Biochemist: This site, on a restriction endonuclease domain-containing protein from Cytophagales, mixes aromatic and aliphatic side chains with charged ones across a helix and neighboring strands. How does a binder cover the greasy parts while satisfying the polar groups?

The target sequence is: MVAEKKPRRSSARTVPSALIYEMWAGKPVYYKGYREVLAGKKTIQEVMSCSDLQGVLVSILHGTLYGLIDRKQYLLATNESGLHLATNEHLSNDIAIYEKVNVGKLRDKYFDIPPKVVIEVDIKADVAEFENGNDGYLMQKARKLLDFGVERVLWIVTNVQKTYVIDRNDPTWYVVDWSETIKVLDECTLNIGQLLADEQIEY

The starting 84-residue minibinder is: GKSKAEKIREELEKKLTEKLSPELSEEEVKEIVKDVLEKYDKAVKENKDRFLIFVNKKAKYPGKYADKILEIVFAVQFEIMKAN

Modelled complex:
Amino acid sequence: MVAEKKPRRSSARTVPSALIYEMWAGKPVYYKGYREVLAGKKTIQEVMSCSDLQGVLVSILHGTLYGLIDRKQYLLATNESGLHLATNEHLSNDIAIYEKVNVGKLRDKYFDIPPKVVIEVDIKADVAEFENGNDGYLMQKARKLLDFGVERVLWIVTNVQKTYVIDRNDPTWYVVDWSETIKVLDECTLNIGQLLADEQIEY
Amino acid sequence: GKSKAEKIREELEKKLTEKLSPELSEEEVKEIVKDVLEKYDKAVKENKDRFLIFVNKKAKYPGKYADKILEIVFAVQFEIMKAN
């Protein structure tokens, strides 16, 4: 007699905490690719790293904004800074701009007040449990940020070269091409297409 | 030919009706579609063809469907904008 059964399922309850990307109301949201780590096909480090395009974009955007914002008034945070929304709920932000007066002394903990502006590049989260996949995740996270008090979310989507422009007090969200200039805050603007062209980056 | 705004408007009506009908009454779906399309039409007039409408939670939608409505509106605009 030959055994015909194969194990199909590992317990999700044994997922290492290092694979948690965000926590949504007490439920973990894991890094994209975490199932391949559980299957032994990838390391934790492999799924936590960003793509070359995301890394270069975050670097160029951060550097440009660092030069343009009033750094006496604002703090610019990157490196996927954590944001606590509530007990058992935290998000990760690629780039966040905080008002210094609201932050005060840096505490070596996740931020726990809303940034003024959040800039996201693509999605690092596993979205299999979101009804509308990437779109559902993006919309729900943007809503969480706005509800927490963020004034503007800029979400850059590299595979279609579009940016979502989302203001807290505007019920209309906009989708713009990378060729268009977008407002970040005050008089500070970005033109993603122009920034990449100036650096002669092919993408 | 139809403008991108007209294509989006037609697809919003179609997708909202299709995706909400299993869970909501015909009257509720019709009211939601009317409200979304009115907001879309206002946004087109004010901002031309380059936007995604956001459905305010303070509108008359049942609370658990507000996110679903926004996701449909978001996805419709994204797919049409992507196609061009």
């Amino acid at each position: 007699m030959v055994a015909e059964k194969k194990p199909r399922r590992s317990s999700a309850r044994t997922v290492p905490s290092a694979l948690i990307y965000e926590m949504w109301a007490g439920k973990p949201v894991y890094y994209k690719g975490y199932r391949e780590v559980l299957a032994g096909k990838k390391t934790i480090q492999e799924v936590m790293s960003c793509s070359d395009l995301q890394g270069v974009l975050v670097s160029i955007l951060h550097g440009t904004l660092y030069g343009l914002i009033d750094r006496k008034q604002y703090l610019l945070a990157t490196n996927e800074s954590g944001l606590h929304l509530a007990t058992n709920e935290h998000l990760s932000n690629d780039i966040a701009i905080y008002e210094k007066v609201n932050v005060g002394k840096l505490r070596d903990k996740y931020f726990d007040i809303p940034p003024k502006v959040v800039i996201e590049v693509d999605i690092k989260a596993d979205v299999a449990e979101f009804e509308n996949g990437n779109d559902g995740y993006l919309m729900q996270k943007a809503r969480k940020l706005l509800d927490f008090g963020v004034e503007r979310v800029l979400w850059i989507v590299t595979n279609v070269q579009k940016t979502y422009v989302i203001d807290r007090n505007d019920p209309t969200w906009y989708v713009v091409d990378w060729s268009e200039t977008i407002k970040v805050l005050d008089e500070c603007t970005l033109n993603i297409g122009q920034l990449l062209a100036d650096e002669q980056i092919e993408y | 030919g139809k403008s991108k705004a007209e294509k989006i408007r037609e697809e919003l009506e179609k997708k909202l009706t299709e995706k909400l009908s299993p869970e909501l009454s015909e009257e509720e779906v019709k009211e939601i579609v009317k409200d979304v399309l009115e907001k879309y039409d206002k946004a087109v007039k004010e901002n031309k063809d380059r936007f995604l409408i956001f459905v305010n939670k303070k509108a008359k939608y049942p609370g658990k469907y507000a996110d679903k409505i926004l996701e449909i509106v978001f996805a419709v605009q994204f797919e049409i904008m992507k196609a061009n």

Structural biologist: We can compare each variant with the running best, which is initially that minibinder. All structures and binding effects here are computed, not measured.

Biochemist: Binder L70, in helix 3, rests against target M139. Does L70->I hurt binding?

Structural biologist: Yes, it hurts predicted binding, and no reliable pose emerges. Isoleucine branches near the backbone, which may suit this helical position poorly.

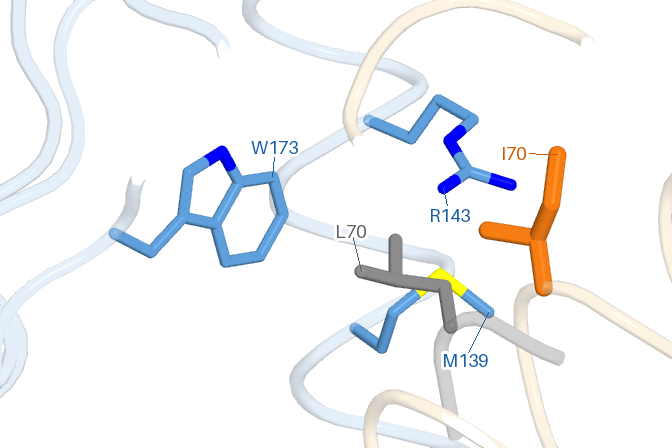
L70->I near target M139, R143 and W173, with the old side chain gray, the new one orange and target residues blue. Only one of the repeated predictions is pictured each time, with dashes for its possible hydrogen bonds; the text follows the consensus of the predictions, so the two can differ.

Biochemist: Further along that helix, F78 contacts target V160 and Y164. Does F78->A, together with L70->A beside target M139, bring stronger binding?

Structural biologist: Yes, stronger binding is predicted, and both mutations carry forward. The alanines only graze the target, but binder F74 gains target M139, and binder K82 forms a salt bridge with target D135. Two like-charge pairings disappear. Less bulk may let the helix settle better, though neither mutation can be credited alone.

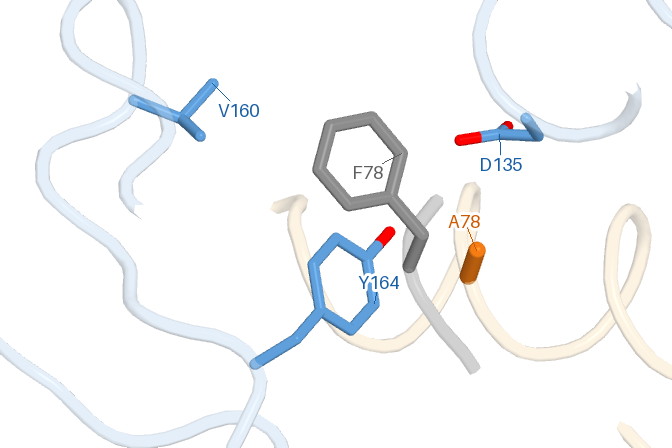
F78->A near target D135, V160 and Y164.

Biochemist: K19, in helix 1, brushes target E131 and N132. Say we introduce K19->T. Gain, loss or no real change?

Structural biologist: No real change is predicted, so lysine stays. Threonine makes no steady contact, and binder L52 loses target Y174. Position 19 seems peripheral.

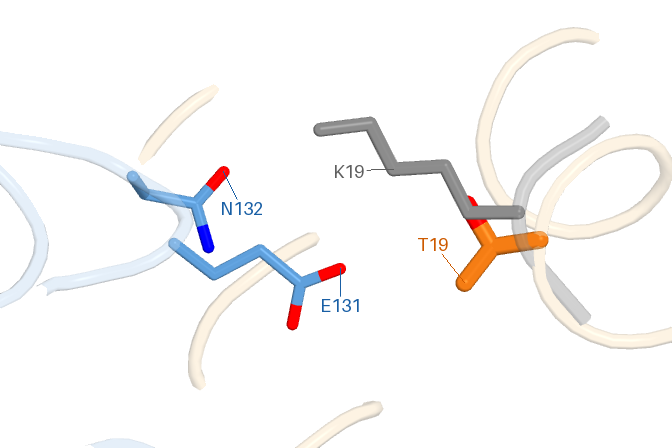
K19->T near target E131 and N132.

Biochemist: Binder loop residue L52 lies against target Y174, while binder E71 hydrogen-bonds to target N132 and Q140. Does L52->D with E71->S reduce the hold?

Structural biologist: Yes, the predicted hold is greatly reduced, with no dependable pose. Charging a hydrophobic contact and shortening a hydrogen-bonding side chain could both contribute.

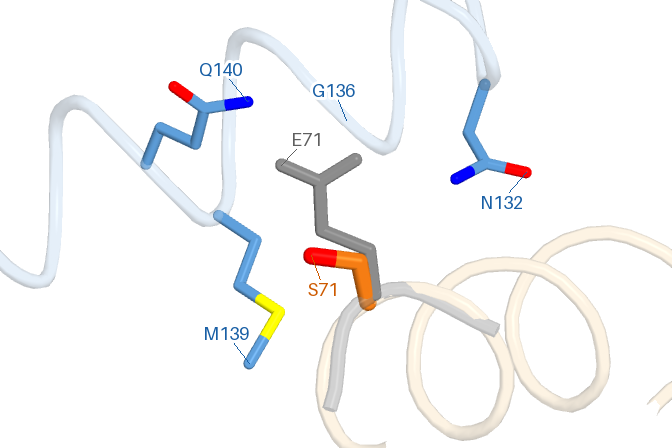
E71->S, overlaid on the earlier pose, near target N132, G136, M139 and Q140.

Biochemist: In the binder's loop, R50 skims target Y174, and binder A78 just reaches target D135 and Y164. Tell me whether R50->I with A78->M leaves binding better or worse.

Structural biologist: Far worse, by prediction, and the binder's placement is uncertain. Lost charge or added bulk might be responsible, but this pair cannot separate them.

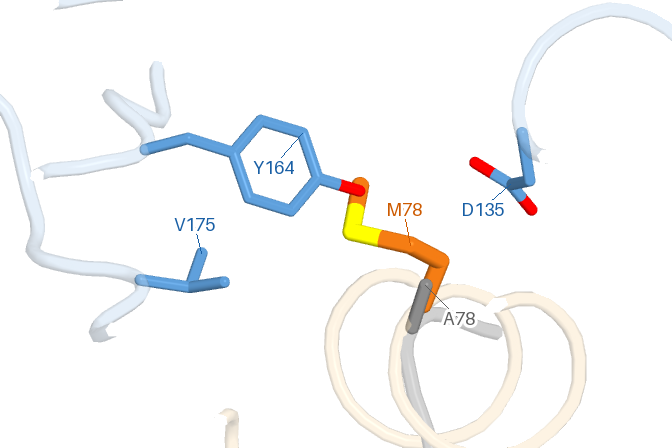
A78->M, overlaid on the earlier pose, near target D135, Y164 and V175.

Biochemist: F74, in helix 3, nestles among target D135, L138, M139, Y164 and W173. Does F74->W hurt binding?

Structural biologist: Yes, predicted binding suffers badly, without a credible pose. The pocket probably fits phenylalanine too closely to admit the larger indole.

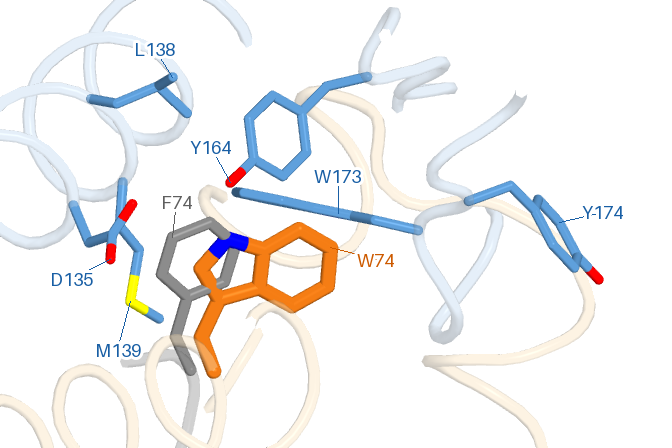
F74->W, overlaid on the earlier pose, among target D135, L138, M139, Y164, W173 and Y174.

Biochemist: On the same helix, I72 hardly reaches target N132. Does I72->T bring stronger binding?

Structural biologist: No, modelled binding weakens sharply, and no pose is trustworthy. That slight contact doesn't explain it; perhaps isoleucine supports the binder's own fold.

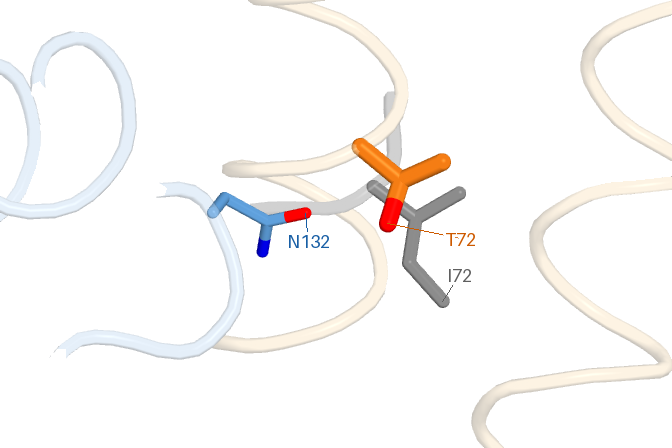
I72->T, overlaid on the earlier pose, near target N132.

Biochemist: Say we put A78->I where alanine lightly touches target D135 and Y164. Gain, loss or no change?

Structural biologist: A predicted loss, with no settled pose. A branched side chain may crowd this spot.

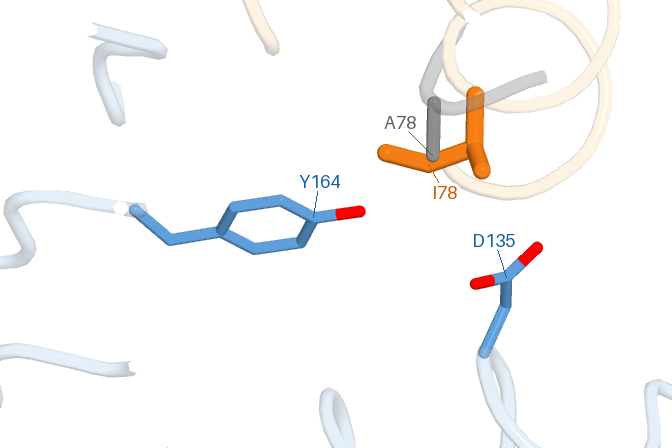
A78->I near target D135 and Y164.

Biochemist: At that same lightly touching alanine, does A78->S reduce the hold?

Structural biologist: No, the predicted hold becomes firmer, making this the running best. Serine hydrogen-bonds to target D135 and Y164, and both it and binder K82 sit against that tyrosine. A hydroxyl apparently satisfies these polar groups while taking little room.

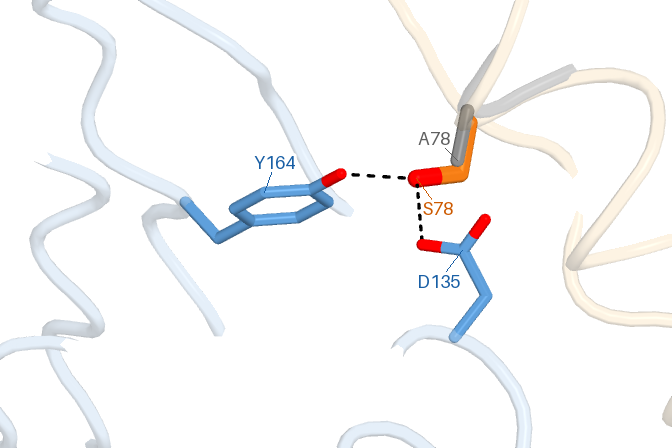
A78->S near target D135 and Y164.

Biochemist: With serine bonded to those two residues, does S78->M leave binding better or worse?

Structural biologist: Much worse in the prediction. Methionine touches both but loses the hydrogen bonds, while binder M81 and K82 lose packing against target V175 and Y164, respectively. Its bulk may push the helix end away.

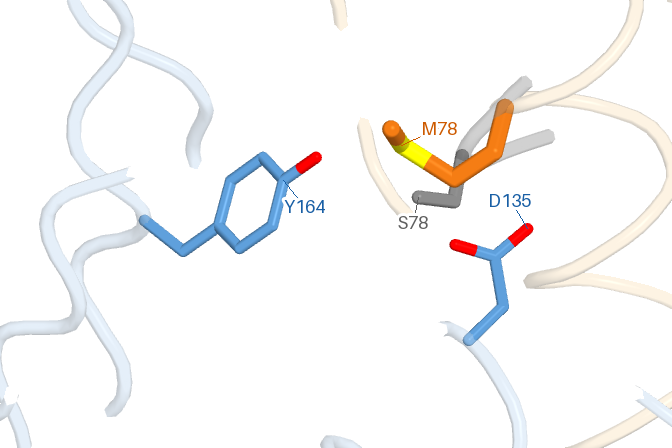
S78->M near target D135 and Y164.

Biochemist: Binder loop residue I53 contacts target Y164, W173 and V175, and shares a backbone hydrogen bond with that tryptophan. Does I53->S hurt binding?

Structural biologist: Yes, it is expected to hurt. Serine touches only target W173, and the backbone bond goes. Isoleucine's packing probably holds the backbone in register.

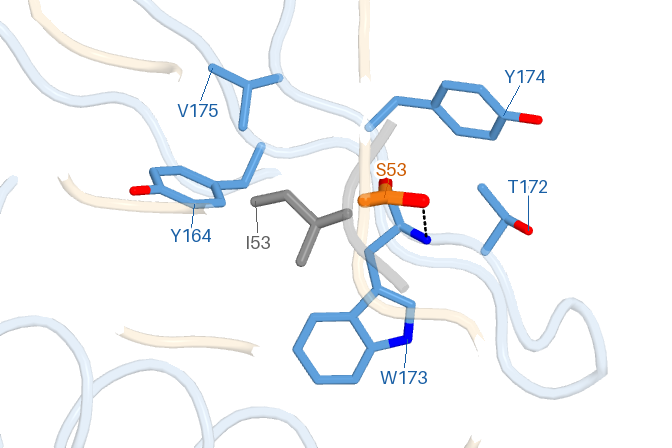
I53->S near target Y164, T172, W173, Y174 and V175.

Biochemist: E71, in helix 3, hydrogen-bonds to target N132 and Q140 and leans on target M139. Does E71->S alone strengthen binding?

Structural biologist: No, computed binding weakens. Serine keeps only the bond to target N132, presumably being too short to span both partners.

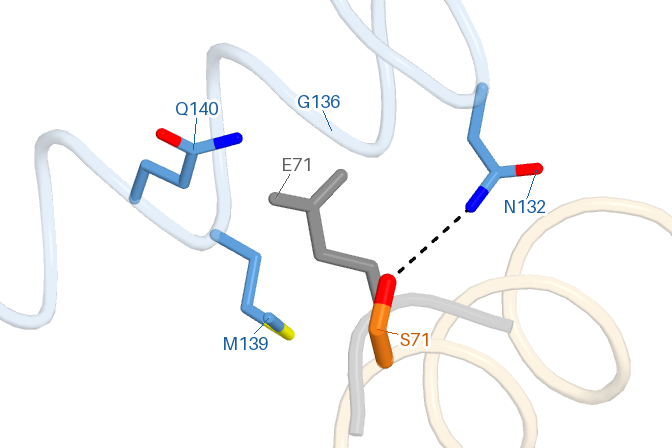
E71->S near target N132, G136, M139 and Q140.

Biochemist: Binder L52 contacts target T172 and Y174. K82, late in helix 3, pairs with target D135 and touches target V160 and Y164. Say we introduce L52->P and K82->R. Gain, loss or no change?

Structural biologist: A large predicted gain, and both carry forward. Those contacts persist, and arginine adds a hydrogen bond to target Y164. Binder R50, A75 and N84 gain contacts with target V176, D135 and K162, respectively. Proline may stiffen the loop while arginine offers more hydrogen-bond donors, but their shares are unresolved.

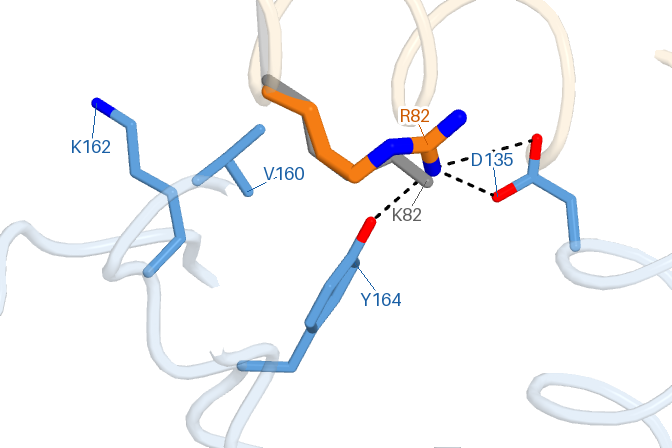
K82->R near target D135, V160, K162 and Y164.

Biochemist: Binder R50 now lies along target Y174 and V176 and forms a salt bridge with target E180. Does R50->I alone reduce the hold?

Structural biologist: Yes, the modelled hold drops greatly. Isoleucine retains only target Y174, and binder N84 loses its hydrogen bond, although binder K19 gains a salt bridge to target E131. Arginine's reach and charge likely both matter.

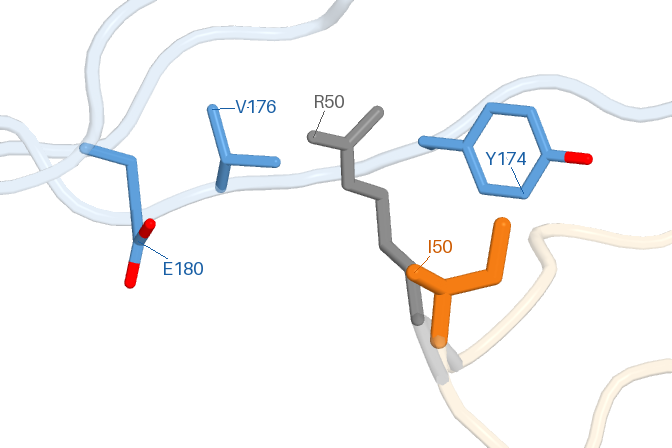
R50->I near target Y174, V176 and E180.

Biochemist: Binder loop residue V55 touches target W173 and makes a backbone hydrogen bond to target P171. Binder E71 still bridges target N132 and Q140. Is binding better or worse with V55->F and E71->Q?

Structural biologist: Far worse, as computed. Phenylalanine contacts target M139 and W173, and glutamine touches that methionine, but both positions lose their hydrogen bonds. Either a displaced loop or the missing carboxylate could be responsible.

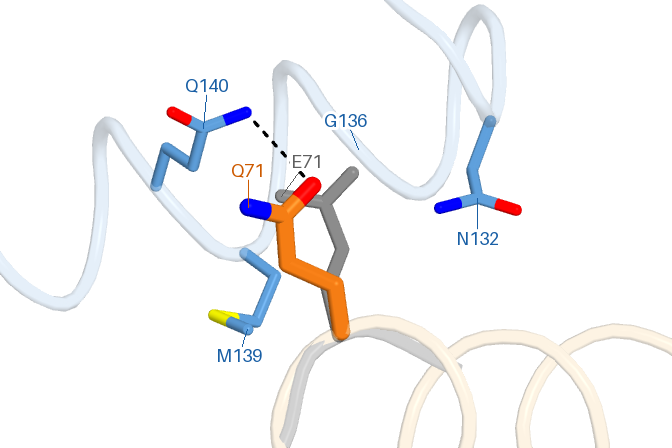
E71->Q near target N132, G136, M139 and Q140.

Biochemist: Binder I53 sits against target Y164, W173 and V175, while binder A70 grazes target M139 and R143. Does I53->Y with A70->W hurt binding?

Structural biologist: Yes, severely in the prediction. Neither ring makes more than glancing contact, position 53 loses its backbone bond, and packing is lost elsewhere. One or both rings may prop the interface open.

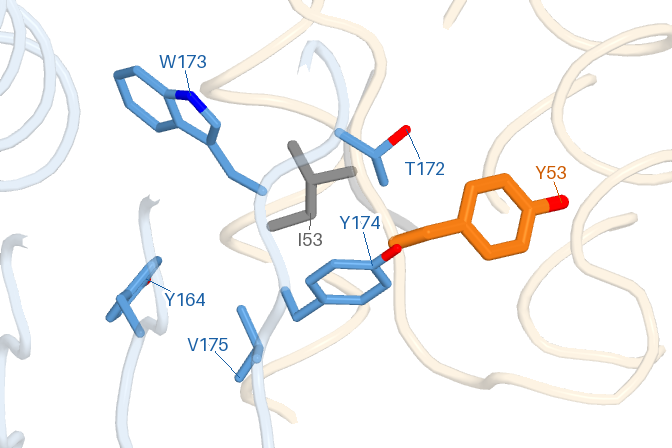
I53->Y near target Y164, T172, W173, Y174 and V175.

Biochemist: Binder F74 fills its pocket beside target W173, and neighboring binder A75 meets target N132 and D135. Does F74->M with A75->N bring stronger binding?

Structural biologist: No, predicted binding weakens greatly. Methionine misses target W173, while asparagine hydrogen-bonds to target D135. The binder's loop contacts shift, with F54 gaining a backbone bond and V55 losing its own. Losing the aromatic ring may be the cause, but asparagine could contribute.

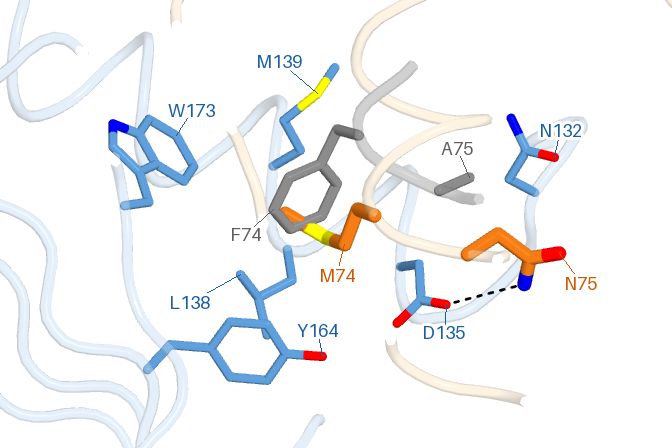
F74->M and A75->N near target N132, D135, L138, M139, Y164 and W173.

Biochemist: Which variant ranks best overall?

Structural biologist: The one carrying L52->P, L70->A, F78->S and K82->R, which is predicted to bind far better than the start.

Its sequence is: GKSKAEKIREELEKKLTEKLSPELSEEEVKEIVKDVLEKYDKAVKENKDRFPIFVNKKAKYPGKYADKIAEIVFAVQSEIMRAN

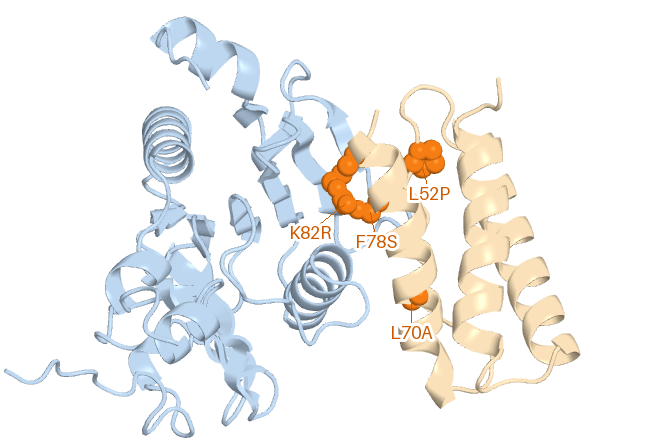
The final complex, with the target pale blue, the binder pale orange and side chains that differ from the start as orange spheres.

Biochemist: So what does this target want from a binder?

Structural biologist: On helix 3, the predictions favor phenylalanine at 74 in the pocket lined by target L138, M139, Y164 and W173. Around it they favor polar partners: glutamate at 71 for target N132 and Q140, and a small hydroxyl at 78 for target D135 and Y164. Binder D67 pairs with target R143, though no variant tests it.

In the binder's loop, they favor arginine at 50 reaching target E180, and compact hydrophobic residues at 53 and 55 whose backbones hydrogen-bond to the target. Proline at 52, alanine at 70 and arginine at 82 belong to favored pairs, without individual proof.

The predictions argue against extra bulk at 74 or 78, isoleucine at 70, threonine at 72, and shortening 50, 53 or 71. Overall, they favor a close-fitting hydrophobic center with its surrounding hydrogen bonds and salt bridges intact.